Student: The target is hydrogenase maturation factor HypA: MHELGIVFHIIRGVEEVGRKNRVKRVSAVTLQLGEVSGVVEHYLQDCWRWAADRCELLKGAQLRVETIPAQTLCESCGEIYPTVAHGKTCPACGSQQTHLLQGSEMLIKEIEVPEENDVPSEPEGEGELQCPVCGRA

The starting design is a 66-residue minibinder: QIDFNFEITSRERKIDEDGNEYIVETGTASFSDDDDDIYGYGHFIIIRPLNKSPYKIKVEIRFYFV

Computed backbone of the complex, before any changes:
Amino acid sequence: MHELGIVFHIIRGVEEVGRKNRVKRVSAVTLQLGEVSGVVEHYLQDCWRWAADRCELLKGAQLRVETIPAQTLCESCGEIYPTVAHGKTCPACGSQQTHLLQGSEMLIKEIEVPEENDVPSEPEGEGELQCPVCGRA
Amino acid sequence: QIDFNFEITSRERKIDEDGNEYIVETGTASFSDDDDDIYGYGHFIIIRPLNKSPYKIKVEIRFYFV
Repeated sequence: MHELGIVFHIIRGVEEVGRKNRVKRVSAVTLQLGEVSGVVEHYLQDCWRWAADRCELLKGAQLRVETIPAQTLCESCGEIYPTVAHGKTCPACGSQQTHLLQGSEMLIKEIEVPEENDVPSEPEGEGELQCPVCGRA
Repeated sequence: QIDFNFEITSRERKIDEDGNEYIVETGTASFSDDDDDIYGYGHFIIIRPLNKSPYKIKVEIRFYFV
């Protein structure tokens, strides 16, 4: 697992969202990180600080990390149980016919756009042909 | 080098129960690098309020590692 590579994926995704939504600055990105994803949050935060500060859109932006708890389903009895405490063995029936429901994934949950002198009395400052859909000058 | 692709498949204007207008965009996202060491895909839902700042954009882009 390469935390810096993960950070670059996050940044590229946020940049694309920002471009398509005409966002100029981002103040925070909220990431949901699976408990058993293998990603070390402290290393991820260090990589984020370095990489995000080199990005105009994300300079100074905070990376907020929320944990996705790992849960496992027993296919034999239907019990849903905490993965870290019990592993592959269902605590209710002892079956090893189990699979992970969640906790190995990572997702970008939301992006926060700061209060940055909203559009002054003009639309996003690009009234010519830059917003063909909404079109306000 | 990391390639990230975003394709919007729908865009709707909606009004919530409090009267706030917002844009909902949904689509797909995919990415890989030159070595194909990391290959991910996902769906996104972007909810952007109209006429407001500051605001939050809800996104749901999942990353899976092989």

Where do they meet?

Tutor: The binder's fourth strand pairs with the target strand spanning M106 to V113, while other binder residues cover the target helix carrying H9, V17 and N21. All structures and outcomes here come from computation, not experiment.

Student: Binder loop residue I38 touches target H9, third-strand R48 hydrogen-bonds to target N21, and fourth-strand Y55 pairs with target V113. Is I38->T/R48->T/Y55->M a gain-of-binding variant?

Tutor: No, it is predicted to lose binding. No reliable pose emerges, and the blame cannot be assigned to one substitution.

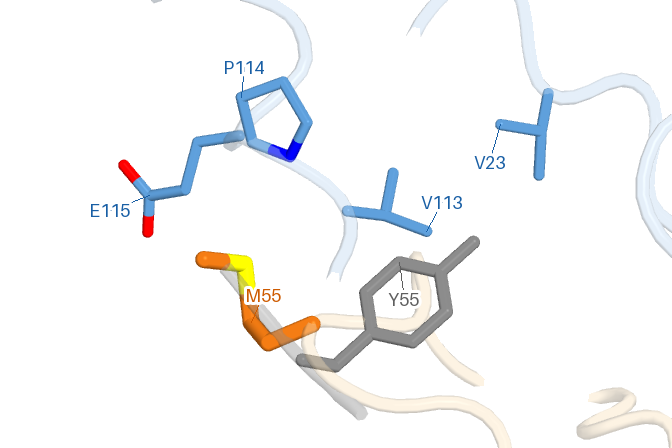
Y55->M near target V113 and P114, with the old side chain gray, the new one orange and target residues blue. Each close-up shows one of several predicted models, with close polar atoms joined by dashes; a bond that most other predictions lack is treated as absent in the text.

Student: Binder loop residue S53 hydrogen-bonds to the backbone of target P114. Does S53->K make the association less stable?

Tutor: No, predicted stability is about the same. Lysine touches target E115 and forms a salt bridge with E116, perhaps offsetting the lost hydrogen bond.

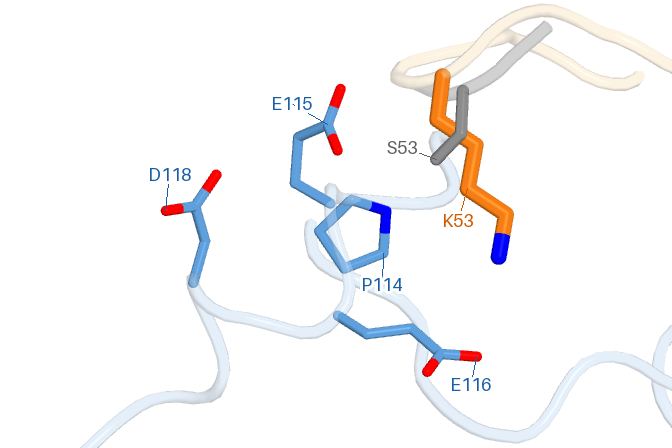
S53->K near target P114, E115 and E116.

Student: Fourth-strand F63 pairs with target M106 and rests against it, H9 and I108. Does F63->L favour binding or disfavour it?

Tutor: Neither, the prediction suggests. Leucine keeps the pairing and packing with M106, which may suffice in this design.

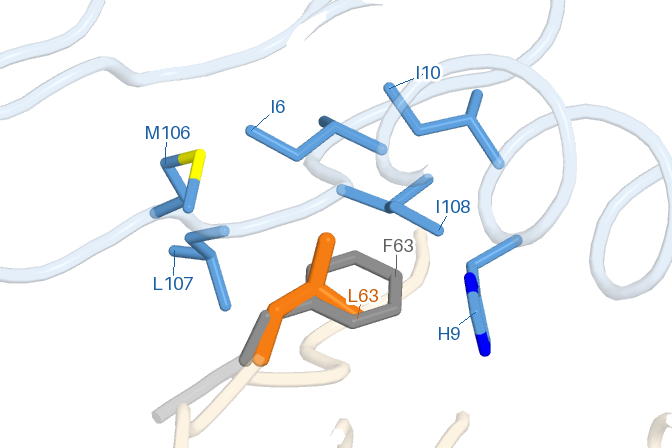
F63->L near target H9, M106 and I108.

Student: Does S53->R, replacing the serine bonded to target P114, count as a gain?

Tutor: No, the predicted effect is neutral. Arginine bonds to the backbone of target P114 and E115 and touches N117, but binder I2 loses its bond to target R12, possibly cancelling any benefit.

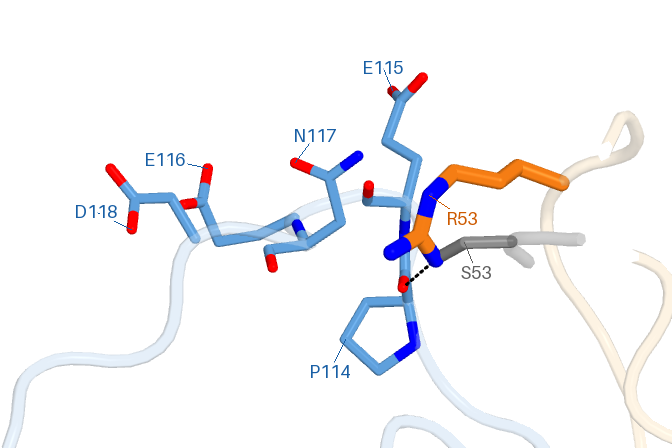
S53->R near target P114, E115 and N117.

Student: Second-strand E25 grazes target N21, fourth-strand K56 forms a salt bridge with target E110, and loop residue F65 touches target I6 and M106. Does E25->P/K56->N/F65->V destabilise the association?

Tutor: Yes, it is predicted to be less stable, with no dependable pose. Proline may disrupt its strand, though that substitution is not isolated.

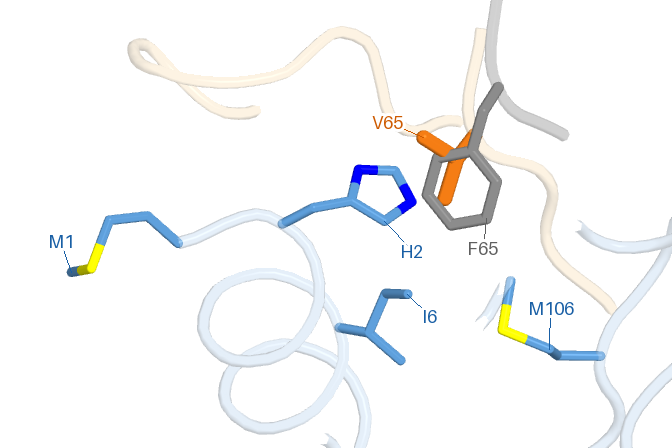
F65->V near target H2, I6 and M106.

Student: Besides bridging to target E110, binder K56 lies against E112. Does K56->E favour binding?

Tutor: It disfavours predicted binding. The pose is uncertain, but a negative charge between two target glutamates is probably repelled.

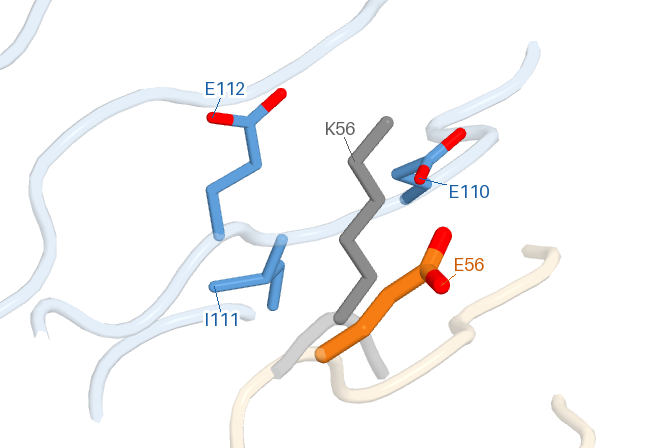
K56->E near target E110 and E112.

Student: First-strand F6 touches target E16, V17 and K20. Third-strand I46 grazes target V17 and N21, while fourth-strand I57 touches V17 and pairs with target I111. Does F6->N/I46->R/I57->F gain binding?

Tutor: No, it is predicted to lose binding and cannot be placed reliably. Polar or bulkier groups may spoil the hydrophobic packing around V17, but their separate effects are unknown.

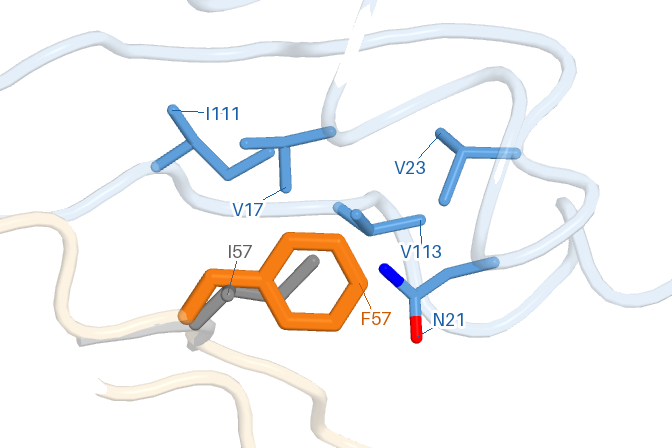
I57->F near target V17, I111 and V113.

Student: Does K56->T, removing the lysine that bridges to target E110, make the association less stable?

Tutor: No, the modelled association becomes more stable, making this the current lead. Threonine rests against E110, and binder V59 gains contact with target V17. The salt bridge is evidently dispensable, and a beta-branched residue may steady the pairing strand.

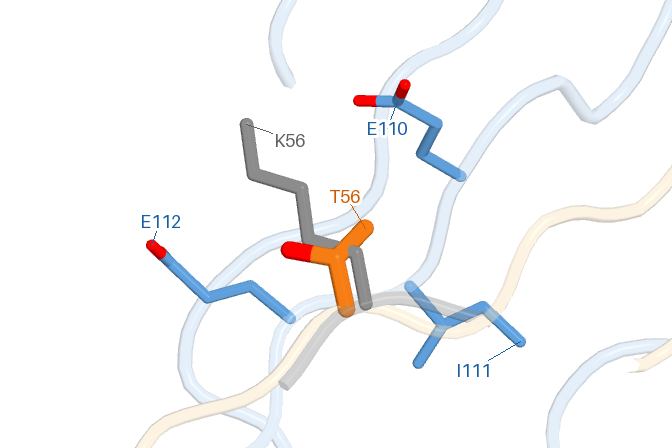
K56->T near target E110 and E112.

Student: Binder E25 only brushes target K20 and N21. Does E25->Y favour binding or disfavour it?

Tutor: Neither, it seems from the prediction. Tyrosine also just skims them, so the position is probably peripheral.

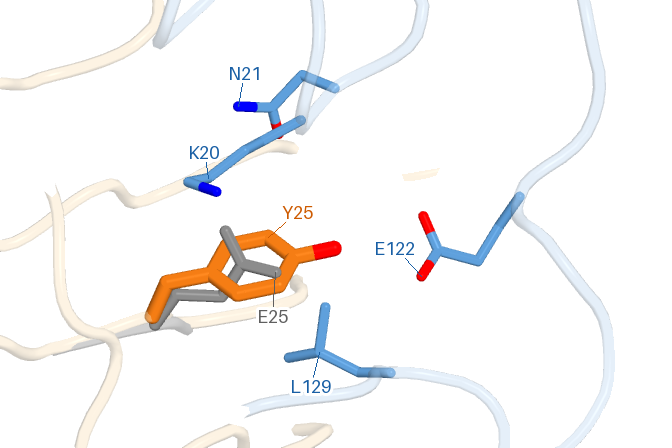
E25->Y near target K20 and N21, with the old binder laid onto the new pose.

Student: Binder loop residues G40 and V66 have no lasting target contact, while fourth-strand I61 pairs with target I108. Is G40->S/I61->Y/V66->Q a gain-of-binding variant?

Tutor: Yes, the predicted gain is large, and all three join the current lead. Tyrosine keeps the pairing, packs against I108 and hydrogen-bonds to target H9. Binder F4, R62 and F63 gain contacts, while I2, D33 and V59 lose some. Since S40 and Q66 remain unengaged, tyrosine linking the target's strand and helix is a plausible cause, but no variant isolates it.

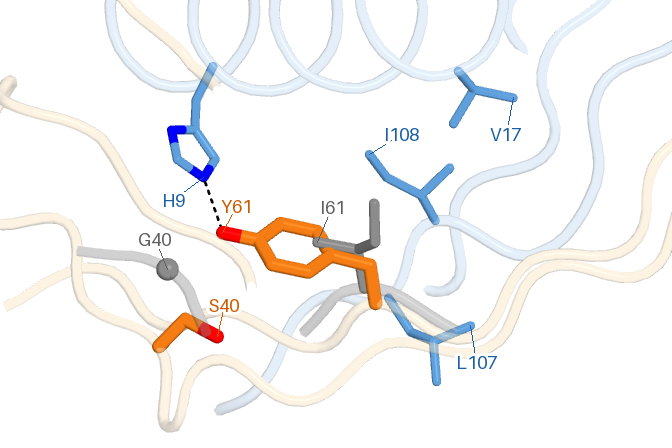
I61->Y and G40->S, shown with target H9 and I108.

Student: Binder R48 bonds to target N21, I57 touches target V17 and V113, and F63 now nestles among target I6, H9, I10, L31, M106 and I108. Does R48->L/I57->M/F63->M destabilise the association?

Tutor: Yes, computed stability falls. L48 touches N21 without the hydrogen bond, M57 loses V113, and M63 loses I6, I10 and L31 while gaining target L107. Any of these losses could contribute.

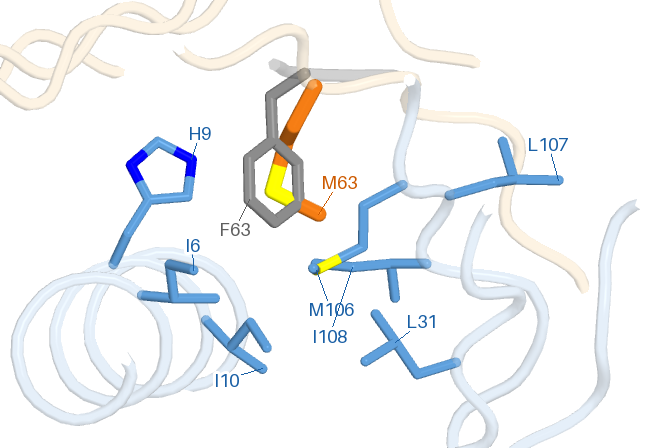
F63->M near target I6, I10, L31 and M106.

Student: Binder F65 lies against target H2 and I6. Does F65->A favour binding or disfavour it?

Tutor: It favours predicted binding and enters the current lead. Alanine keeps only I6. The contacts do not explain the gain, though less bulk may help the strand's end settle.

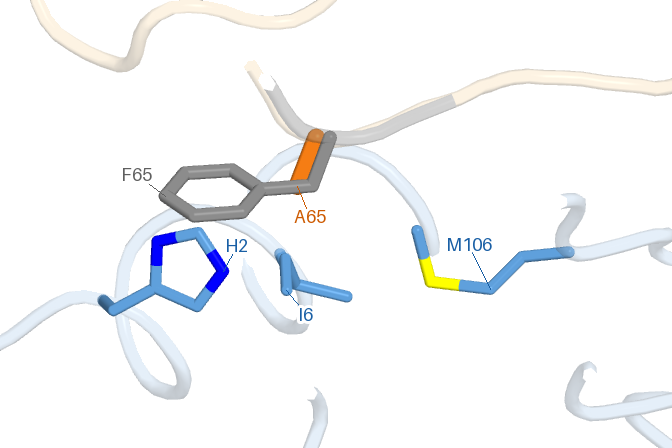
F65->A near target H2, I6 and M106.

Student: First-strand I8 rests on target K20. Should I8->V be considered a gain?

Tutor: No, predicted binding is about the same, so isoleucine stays. The shorter valine hardly reaches K20, suggesting that this contact contributes little.

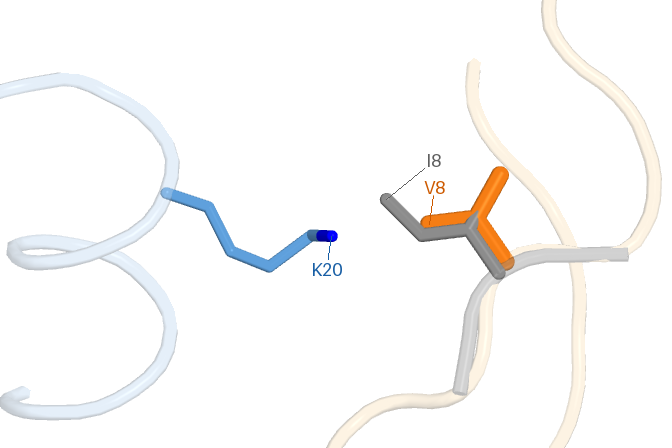
I8->V near target K20.

Student: Binder S53 now hydrogen-bonds to the backbone of target E115. Does S53->K make this association less stable?

Tutor: Yes, far less stable in the prediction. Lysine scarcely meets E115, and binder F6 loses contacts with target G13, E16 and K20. The substitution was neutral earlier, but here no salt bridge forms, which may leave the lost bond uncompensated.

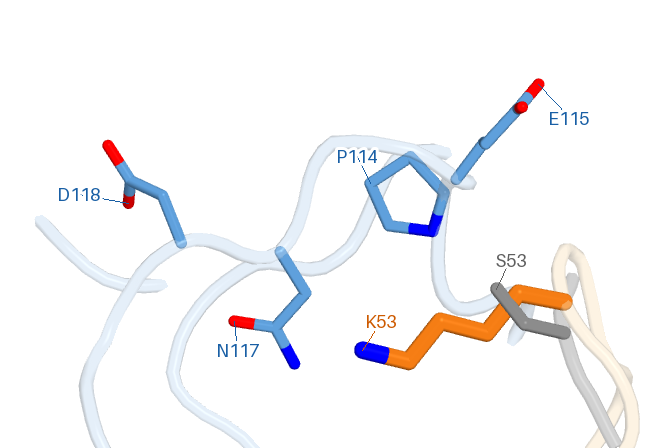
S53->K near target P114, E115 and N117.

Student: Binder Y55 both pairs with and packs against target V113. Does Y55->I favour binding?

Tutor: It strongly disfavours modelled binding. The backbone pairing survives, but isoleucine touches target V119 instead, suggesting that the ring's cover over V113 matters.

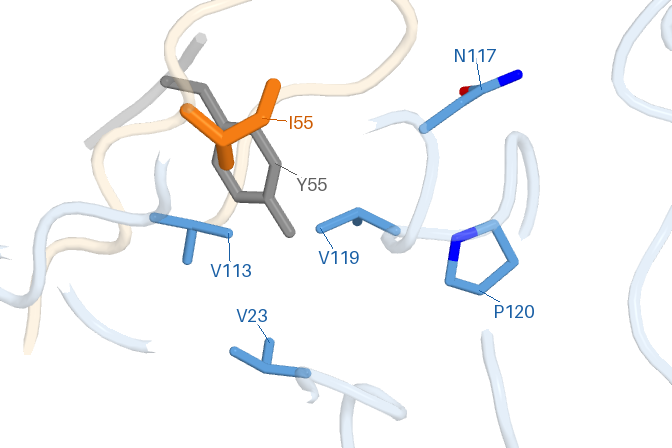
Y55->I near target V113 and V119.

Student: Binder F63 still fills the pocket around target I6, I10 and L31. Does F63->L gain binding in the current lead?

Tutor: No, the predicted loss is large. Leucine misses I6 and L31, the pose shifts, and binder F6 and I38 lose helix contacts. Leucine was tolerated when phenylalanine touched less of this pocket, so the ring probably matters more once fully seated.

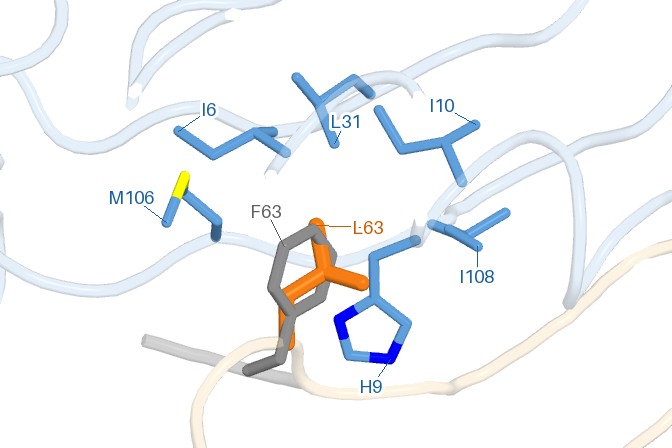
F63->L near target I6, I10, L31 and I108.

Student: Binder loop residue I2 now makes no consistent target contact. Does I2->L destabilise the association?

Tutor: Yes, predicted stability drops sharply. Leucine merely grazes target R12, while binder F6 loses its contact with target G13 and its bond to E16. The local contacts do not explain so large an effect.

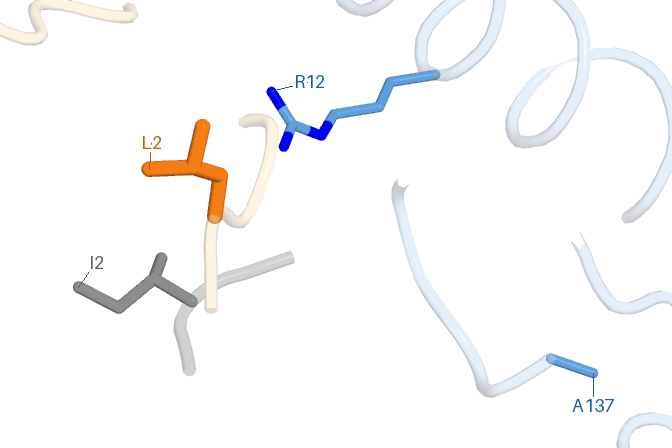
I2->L near target R12 and A137.

Student: Which design is best overall?

Tutor: The one carrying G40->S/K56->T/I61->Y/F65->A/V66->Q, predicted to bind far better than the start, with a confidently modelled interface: QIDFNFEITSRERKIDEDGNEYIVETGTASFSDDDDDIYSYGHFIIIRPLNKSPYTIKVEYRFYAQ

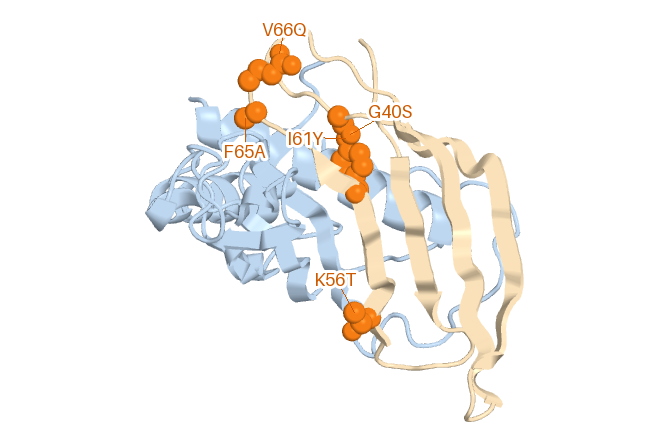
The final complex, with the target pale blue, the binder pale orange and side chains that differ from the start as orange spheres.

Student: What does this target want from a binder?

Tutor: The predictions favour a binder strand paired along target M106 to V113, with Y55 covering V113, hydrophobic I57 and V59 alongside, Y61 reaching target H9, and F63 filling the pocket between strand and helix. Binder F4, F6 and I38 cover that helix, while R48 and S53 supply hydrogen bonds. Neutral threonine suits binder position 56, and small alanine suits 65.

They argue against glutamate at 56, beside the target's own glutamates, and, in the improved design, against isoleucine at 55, leucine at 63 or 2, and lysine at 53. A substitution tolerated in one design can become costly as the interface changes.